User: The target is a putative quinol monooxygenase from Pedobacter.

Target sequence: MTFVIVGFVNTLTFAQSVQMVRIAKLEIYPEHLAQYKKLLEEEITSSIKKEPGVLTLYAVAEKDRPNFITIFETYLDEQAYQKHLKSPHFIKYKTSTEKMVKNLELIPCLPISLGAKQKH

Starting nanobody, numbered sequentially: QVQLQESGGGLVAAGGSLRLSCAASGNIFSIDFFGWYRQAPGKERELVASIWSDGDTYYADSVKGRFTISRDNAKNTVYLAMASLKPEDTAVYYCAAMDLSGLLRRRKREGDSVYWGQGTQVTVSS

Folding the sequences together gives this model.
């Protein structure tokens, strides 16, 4: 069935390795929120553009609490994640934003289903 | 906790050289990453050069070919050799360090992921 699903949805074609999935939950100090979001956008844009192994970086803010941010992250595999951690754009983000972050929780996840429409 | 102490800053004429050092001390288990940052007055802090424990390096375009980063893992010390210095290199230079466990930490309250030195001034006169 999994290989039949690969035939159904091209964007779920990573059949031989289990994607690495993480959720990051952040609370940002309100006085830093605008600058934090700028730095996060730069990091995400660079990661998606430059790293084939960074598959998904979806960052959202809570509507009623915009300084509470959740990032859904998927990577091709553990090696891709480790390479991402060493990238200049991630390091710039991490070191520049460290004092802007009041709380951080990193939650490793087991995928149940990773559906997305292909944008093309 | 890890403490970082920079040294080697000062006043130097344009075209000159300086070597910055940053020694890590305290509760050091391992340091996977060292970076040198700089901040000029009124400007944002920028990453200048970095080095990983396996020797991987990065340089900002503005310093490529003029600056060299190196580390002594036995001493937990990072160096920045700065040559052909220009007035625009004038800034406070900061050392940063991380271990990979900090990047994998589930919660911020379990410890810091990034450690900073207090900075050393570099002034390049024309």
């Amino acid at each position: 069935m999994t290989f039949v699903i690969v035939g159904f949805v091209n964007t779920l074609t990573f059949a031989q390795s289990v994607q690495m999935v993480r959720i990051a939950k952040l609370e940002i100090y309100p006085e830093h929120l605008a600058q934090y979001k700028k730095l996060l956008e730069e990091e995400i844009t660079s990661s998606i553009k430059k790293e084939p192994g960074v598959l998904t970086l979806y960052a959202v803010a809570e509507k009623d609490r915009p300084n509470f941010i959740t990032i859904f992250e998927t990577y091709l595999d553990e090696q891709a994640y480790q390479k991402h951690l060493k990238s200049p754009h991630f390091i710039k983000y991490k070191t520049s934003t460290e004092k802007m972050v009041k709380n951080l929780e990193l939650i490793p996840c087991l995928p149940i289903s990773l559906g997305a429409k292909q944008k093309h | 906790q890890v403490q970082l102490q920079e040294s080697g800053g000062g006043l130097v004429a344009a075209g000159g050289s300086l070597r910055l050092s940053c020694a890590a001390s305290g509760n050091i288990f391992s340091i996977d990453f060292f970076g040198w940052y700089r901040q000029a007055p009124g400007k944002e802090r920028e990453l200048v050069a970095s080095i990983w424990s396996d020797g991987d390096t990065y340089y900002a375009d503005s310093v490529k070919g003029r600056f060299t980063i190196s580390r002594d893992n036995a001493k937990n010390t990072v160096y920045l050799a700065m040559a052909s210095l220009k007035p625009e290199d004038t800034a406070v230079y900061y050392c940063a360090a991380m271990d990979l466990s900090g990047l994998l930490r589930r919660r911020k309250r379990e410890g810091d992921s990034v450690y900073w030195g207090q900075g050393t001034q570099v002034t390049v006169s024309s």

All structures and outcomes here are computed predictions, not measurements, and real binding may differ.

Rate L100A: helps, hurts, or neutral?

Model: Neutral, by prediction, so the starting design remains the incumbent. Leu100, in the binder's CDR3 loop, only grazes target Gln82, and alanine makes no lasting contact. There seems to be little packing to lose.

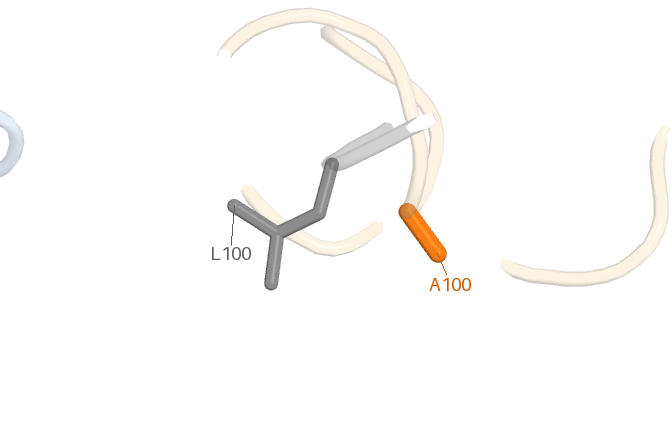
L100A, with the old side chain gray and the new orange; target residues, blue elsewhere, are too distant to appear. Each close-up shows one of several predicted models, with close polar atoms joined by dashes; the text follows the consensus of the predictions, so the two can differ.

User: With D54I and R105H, would the binder hold on more firmly?

Model: No, far less firmly, the model predicts. The incumbent's CDR2 Asp54 forms a salt bridge with target Lys86, while its CDR3 Arg105 brushes target Leu106. Isoleucine cannot pair charges, which may matter, but the candidate cannot be placed reliably and neither substitution is isolated.

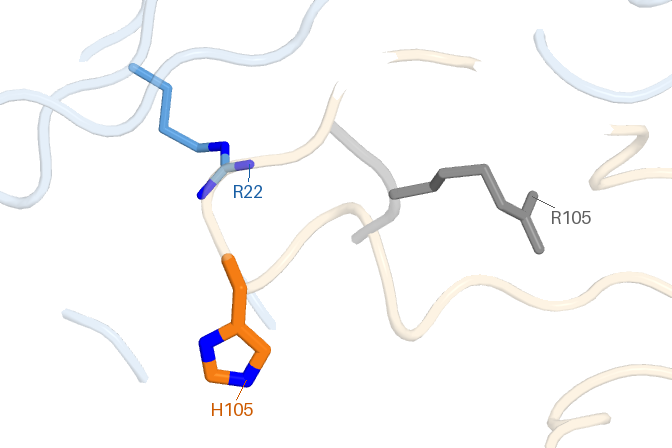
R105H overlaid on the incumbent's pose, beside target Arg22.

User: Before I order D54T with L100R, does the pair hurt binding?

Model: Yes, predicted binding suffers greatly. No dependable pose emerges. Threonine lacks the charge that pairs with target Lys86, and arginine adds length and charge near target Gln82. Either could be responsible.

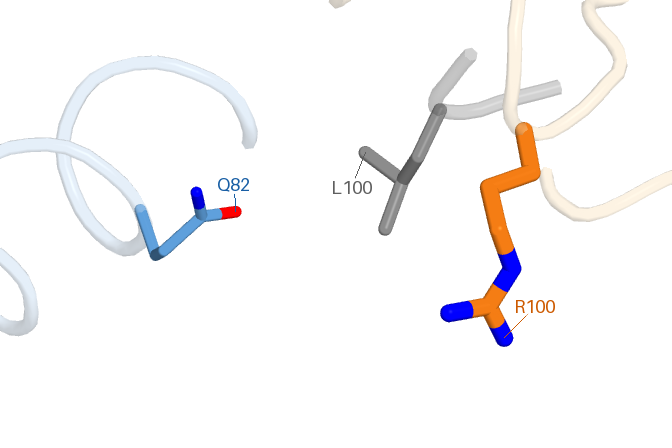
L100R beside target Gln82.

User: Would a candidate with R105L, R107T, R109N and S113I improve on the incumbent?

Model: No, it is a predicted lateral change. In CDR3, Thr107 gives up a salt bridge to target Glu105, and Ile113 trades a hydrogen bond to target Glu98 for packing against target Lys94. Binder positions 105 and 109 stay peripheral. The lost bonds may be dispensable, or offset by new contacts.

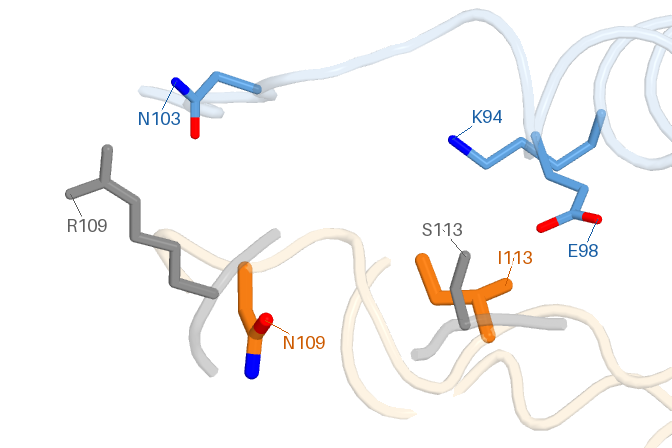
S113I and R109N with target Lys94, Glu98 and Asn103.

User: Do M98I, R107K, K108G and D112N together do anything to binding?

Model: Yes, they strengthen it in the prediction, making this the incumbent. The pose shifts: binder residue 98 moves its packing from target Ile91 to Thr95, and binder Leu104 settles against target Leu85. The binder loses salt bridges from positions 107 and 108, but its Asn112 removes a negative charge near target Glu98. That relief, or glycine's flexibility, may outweigh the losses, though no single substitution can be credited.

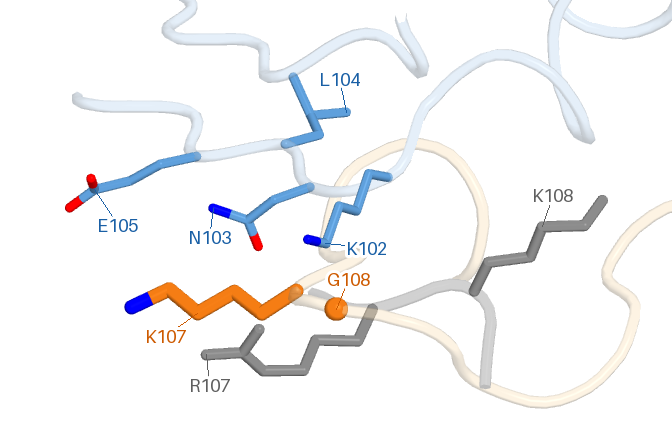
K108G and R107K with target Lys102, Asn103, Leu104 and Glu105.

User: How would you rate L100R with R106Y?

Model: It hurts predicted binding badly. The incumbent's Leu100 lies at the edge of target Leu85, Phe90 and Ile91, a hydrophobic patch that probably disfavors a charge. Its Arg106 pairs backbones with target Leu104. Without a trustworthy pose for the candidate, the cause stays uncertain.

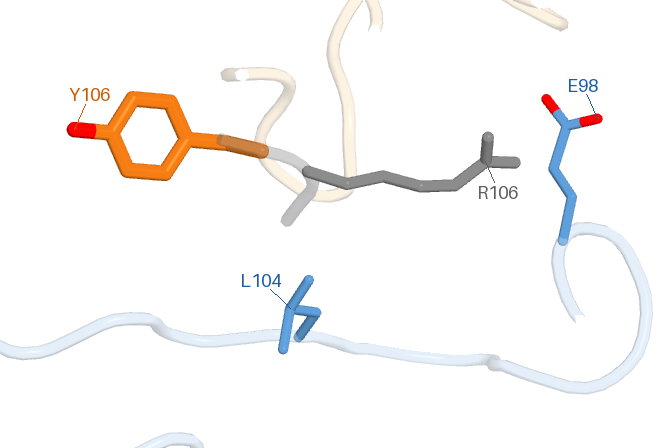
R106Y overlaid on the incumbent's pose, with target Glu98 and Leu104.

User: Would S101A with G102K give a firmer hold?

Model: Yes, a far firmer one is predicted, and both carry forward. Neither CDR3 position touches the target consistently, before or after, so their own contacts don't explain it. Elsewhere, binder Arg106 gains packing against target Glu98, and binder Lys107 against target Asn103 and Leu104. The pair may act by reshaping the loop.

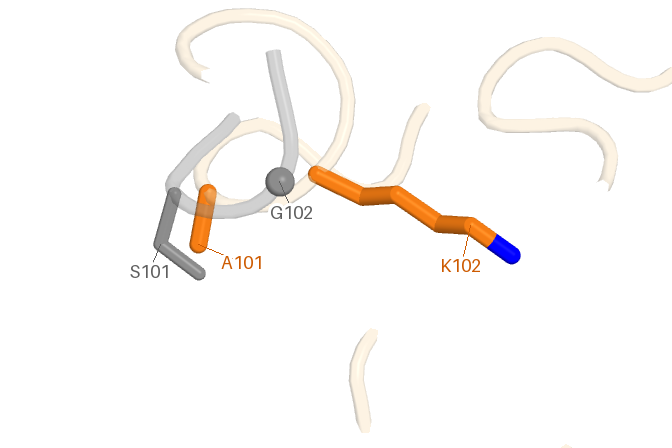
S101A and G102K, with no target residue near enough to draw.

User: Would I harm binding by ordering R105W with R106K?

Model: Yes, binding is expected to suffer. Binder Trp105 gains packing against target Leu106, but binder Lys106 exchanges arginine's packing and salt bridge with target Glu98 for a hydrogen bond to target Val101's backbone. Binder Lys107 and Gly108 also lose contacts, which suggests the new packing fails to repay the disruption.

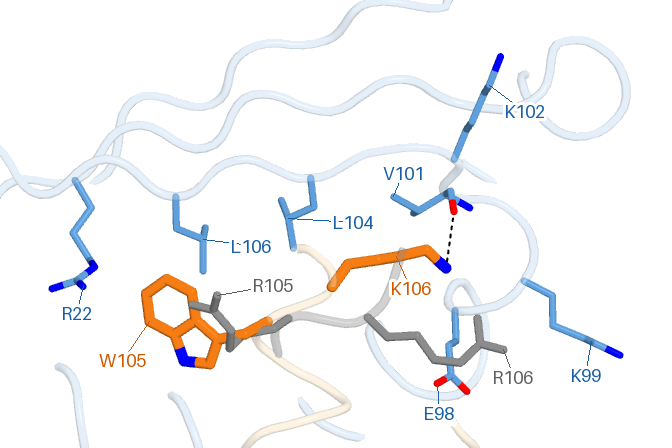
R106K and R105W with target residues including Glu98, Val101 and Leu106.

User: Would swapping the incumbent for the I98V and L103V candidate be an improvement?

Model: No, it is a large predicted setback. Both CDR3 side chains shorten, and the pose shifts. Binder residue 103 now rests on target Phe90 and Lys94 instead of Lys94 and Thr95, while binder residue 98 remains marginal. Binder Arg106 loses its salt bridge to target Glu98. The longer hydrophobic side chains may help seat the loop.

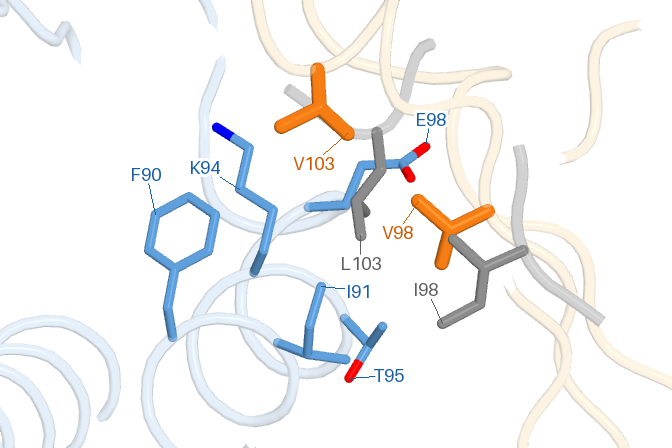
L103V and I98V with target Phe90, Ile91, Lys94, Thr95 and Glu98.

User: Does G108R affect binding at all?

Model: Yes, it sharply weakens modelled binding. Binder Gly108 makes backbone hydrogen bonds with target Val101 and Lys102, whereas arginine merely skims target Asn103. Having no side chain, glycine probably lets the two backbones approach closely.

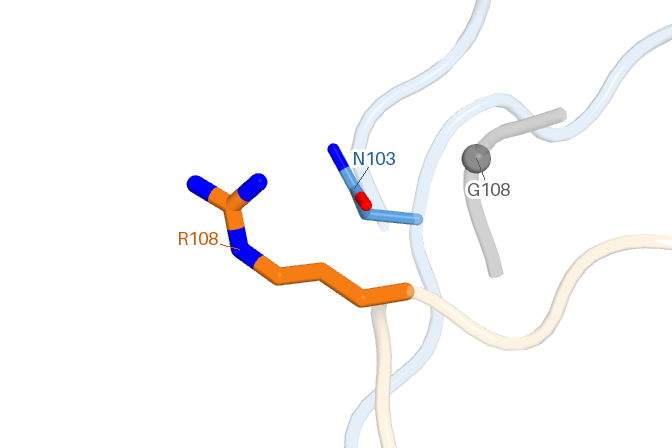
G108R beside target Asn103.

User: L104I with N112W: helpful, harmful, or neutral?

Model: Very harmful, by prediction. The incumbent's Leu104 packs against target Leu85 and Phe90, and its backbone bonds to target Lys94; its Asn112 has no stable contact. Isoleucine's earlier branching could spoil that fit, or tryptophan could crowd CDR3, but there is no reliable pose to tell which.

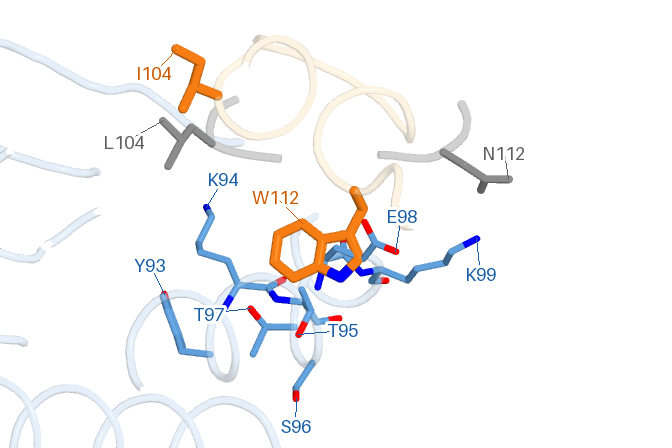
N112W and L104I overlaid on the incumbent's pose, with target Tyr93 through Lys99.

User: Would the binder grip more firmly with G108N?

Model: No, its computed grip is far weaker. Like arginine, asparagine loses the backbone bonds to target Val101 and Lys102 and only brushes target Asn103. A smaller, uncharged residue faring as poorly points to a need for glycine's backbone freedom.

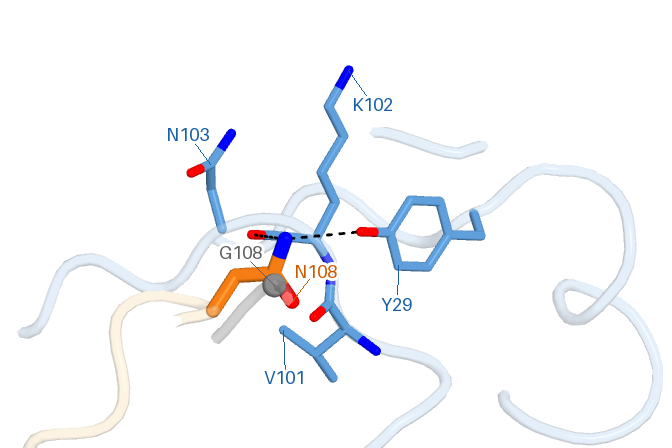
G108N with target Tyr29, Val101, Lys102 and Asn103.

User: Before R106S goes on the order sheet, does it hurt binding?

Model: No, it is predicted to help greatly, and this candidate becomes the incumbent. Serine replaces the salt bridge to target Glu98 with a hydrogen bond and keeps the packing. Binder Arg109 now lies against target Tyr29 and forms a salt bridge with target Glu31. A small polar residue apparently lets CDR3 reach this extra patch.

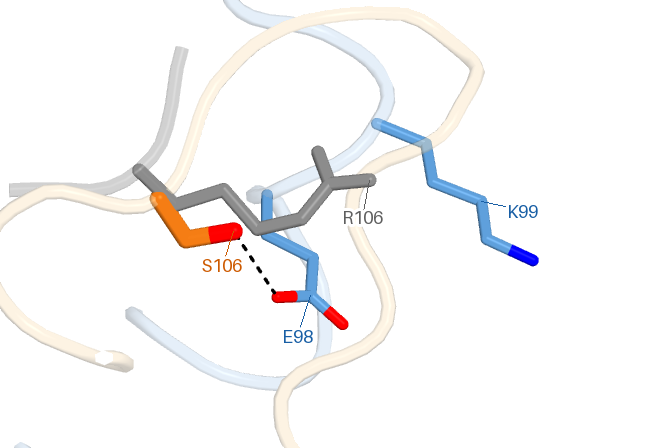
R106S with target Glu98 and Lys99.

User: Would switching to D54M with R105Y improve our hit?

Model: No, the model predicts a setback. Binder Met54 loses the salt bridge to target Lys86, and neighboring binder Asp56 loses its own too. Binder Tyr105 gains packing against target Leu106, seemingly too little to replace those charge pairs.

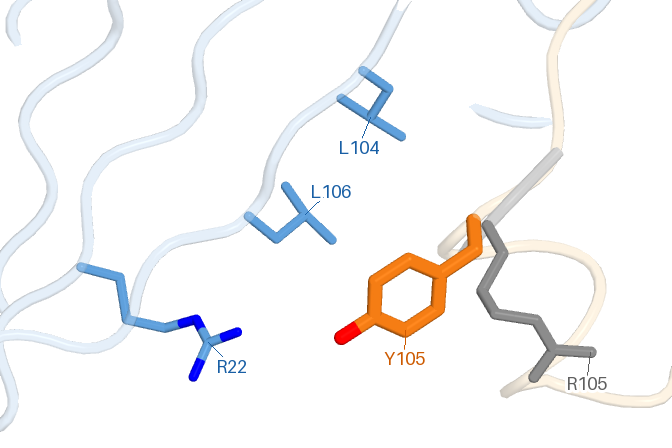
R105Y with target Arg22, Leu104 and Leu106.

User: With binder Ser106 in place, does G108R do anything?

Model: Yes, it weakens predicted binding. This time arginine keeps the backbone bond to target Val101 and engages target Tyr29, Glu31, His32 and Lys99. However, binder Arg109 loses its hold on target Tyr29 and Glu31, and binder Ser106 loses its hydrogen bond. The new arginine seems largely to take over its neighbor's partners.

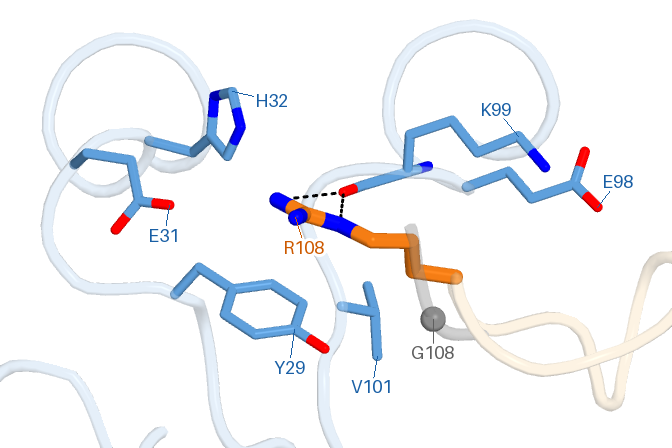
G108R with target Tyr29, Glu31, His32, Glu98, Lys99 and Val101.

User: How does L100R rate alone?

Model: It hurts severely in the prediction. Arginine hydrogen-bonds to target Gln82, but the pose shifts: binder Leu103 leaves target Thr95, and binder Leu104 and Ser106 lose hydrogen bonds to target Lys94 and Glu98, respectively. Since alanine is tolerated in the starting design, arginine's length or charge is the likely problem, and may also contribute in both paired L100R candidates.

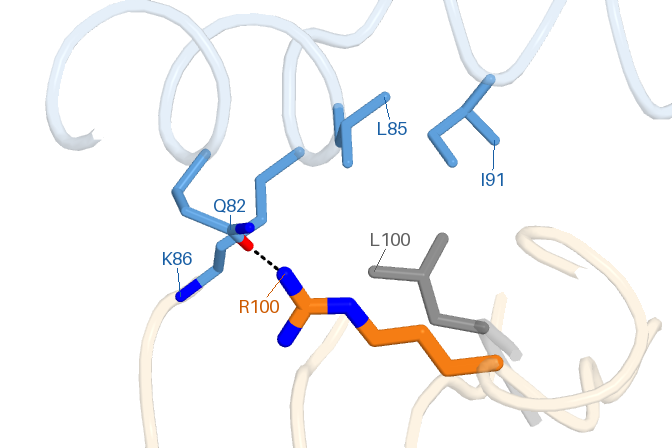
L100R with target Gln82, Leu85, Lys86 and Ile91.

User: Which design is best overall?

Model: The incumbent, carrying M98I, S101A, G102K, R106S, R107K, K108G and D112N, is predicted to bind far better than the start, with a confidently modelled interface.

Final sequence: QVQLQESGGGLVAAGGSLRLSCAASGNIFSIDFFGWYRQAPGKERELVASIWSDGDTYYADSVKGRFTISRDNAKNTVYLAMASLKPEDTAVYYCAAIDLAKLLRSKGREGNSVYWGQGTQVTVSS

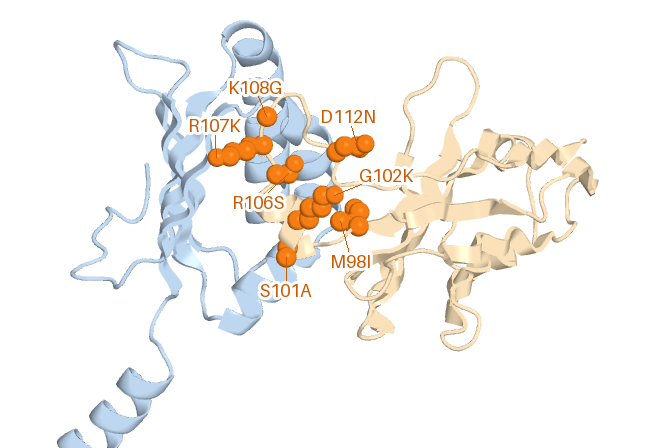
The final complex, with the target pale blue, the binder pale orange and the substituted side chains as orange spheres.

User: What does this target want from a binder?

Model: The predictions favor a CDR2 with acidic Asp54 and Asp56 facing target Lys86, aromatic Trp52 against target Lys86 and Ile91, and Tyr58 against target Pro88.

In CDR3, they favor hydrophobic side chains on the target's helical surface: binder Leu103 on target Lys94 and Thr95, binder Leu104 on target Leu85 and Phe90, and binder Val114 on target Thr95. The binder's small, polar Ser106 and Ser113 hydrogen-bond to target Glu98. Its Lys107 packs against target Val101 and Asn103, its Gly108 pairs backbones with target Val101, and its positive Arg109 reaches target Tyr29 and Glu31. Binder Ala101 and Lys102 are favored as a pair, probably indirectly.

The predictions disfavor arginine at binder position 100 and replacing binder Gly108, even when that adds contacts. Less certainly, because those substitutions come in pairs, they also disfavor removing the charge of binder Asp54 or exchanging binder Leu103 or Leu104 for beta-branched residues.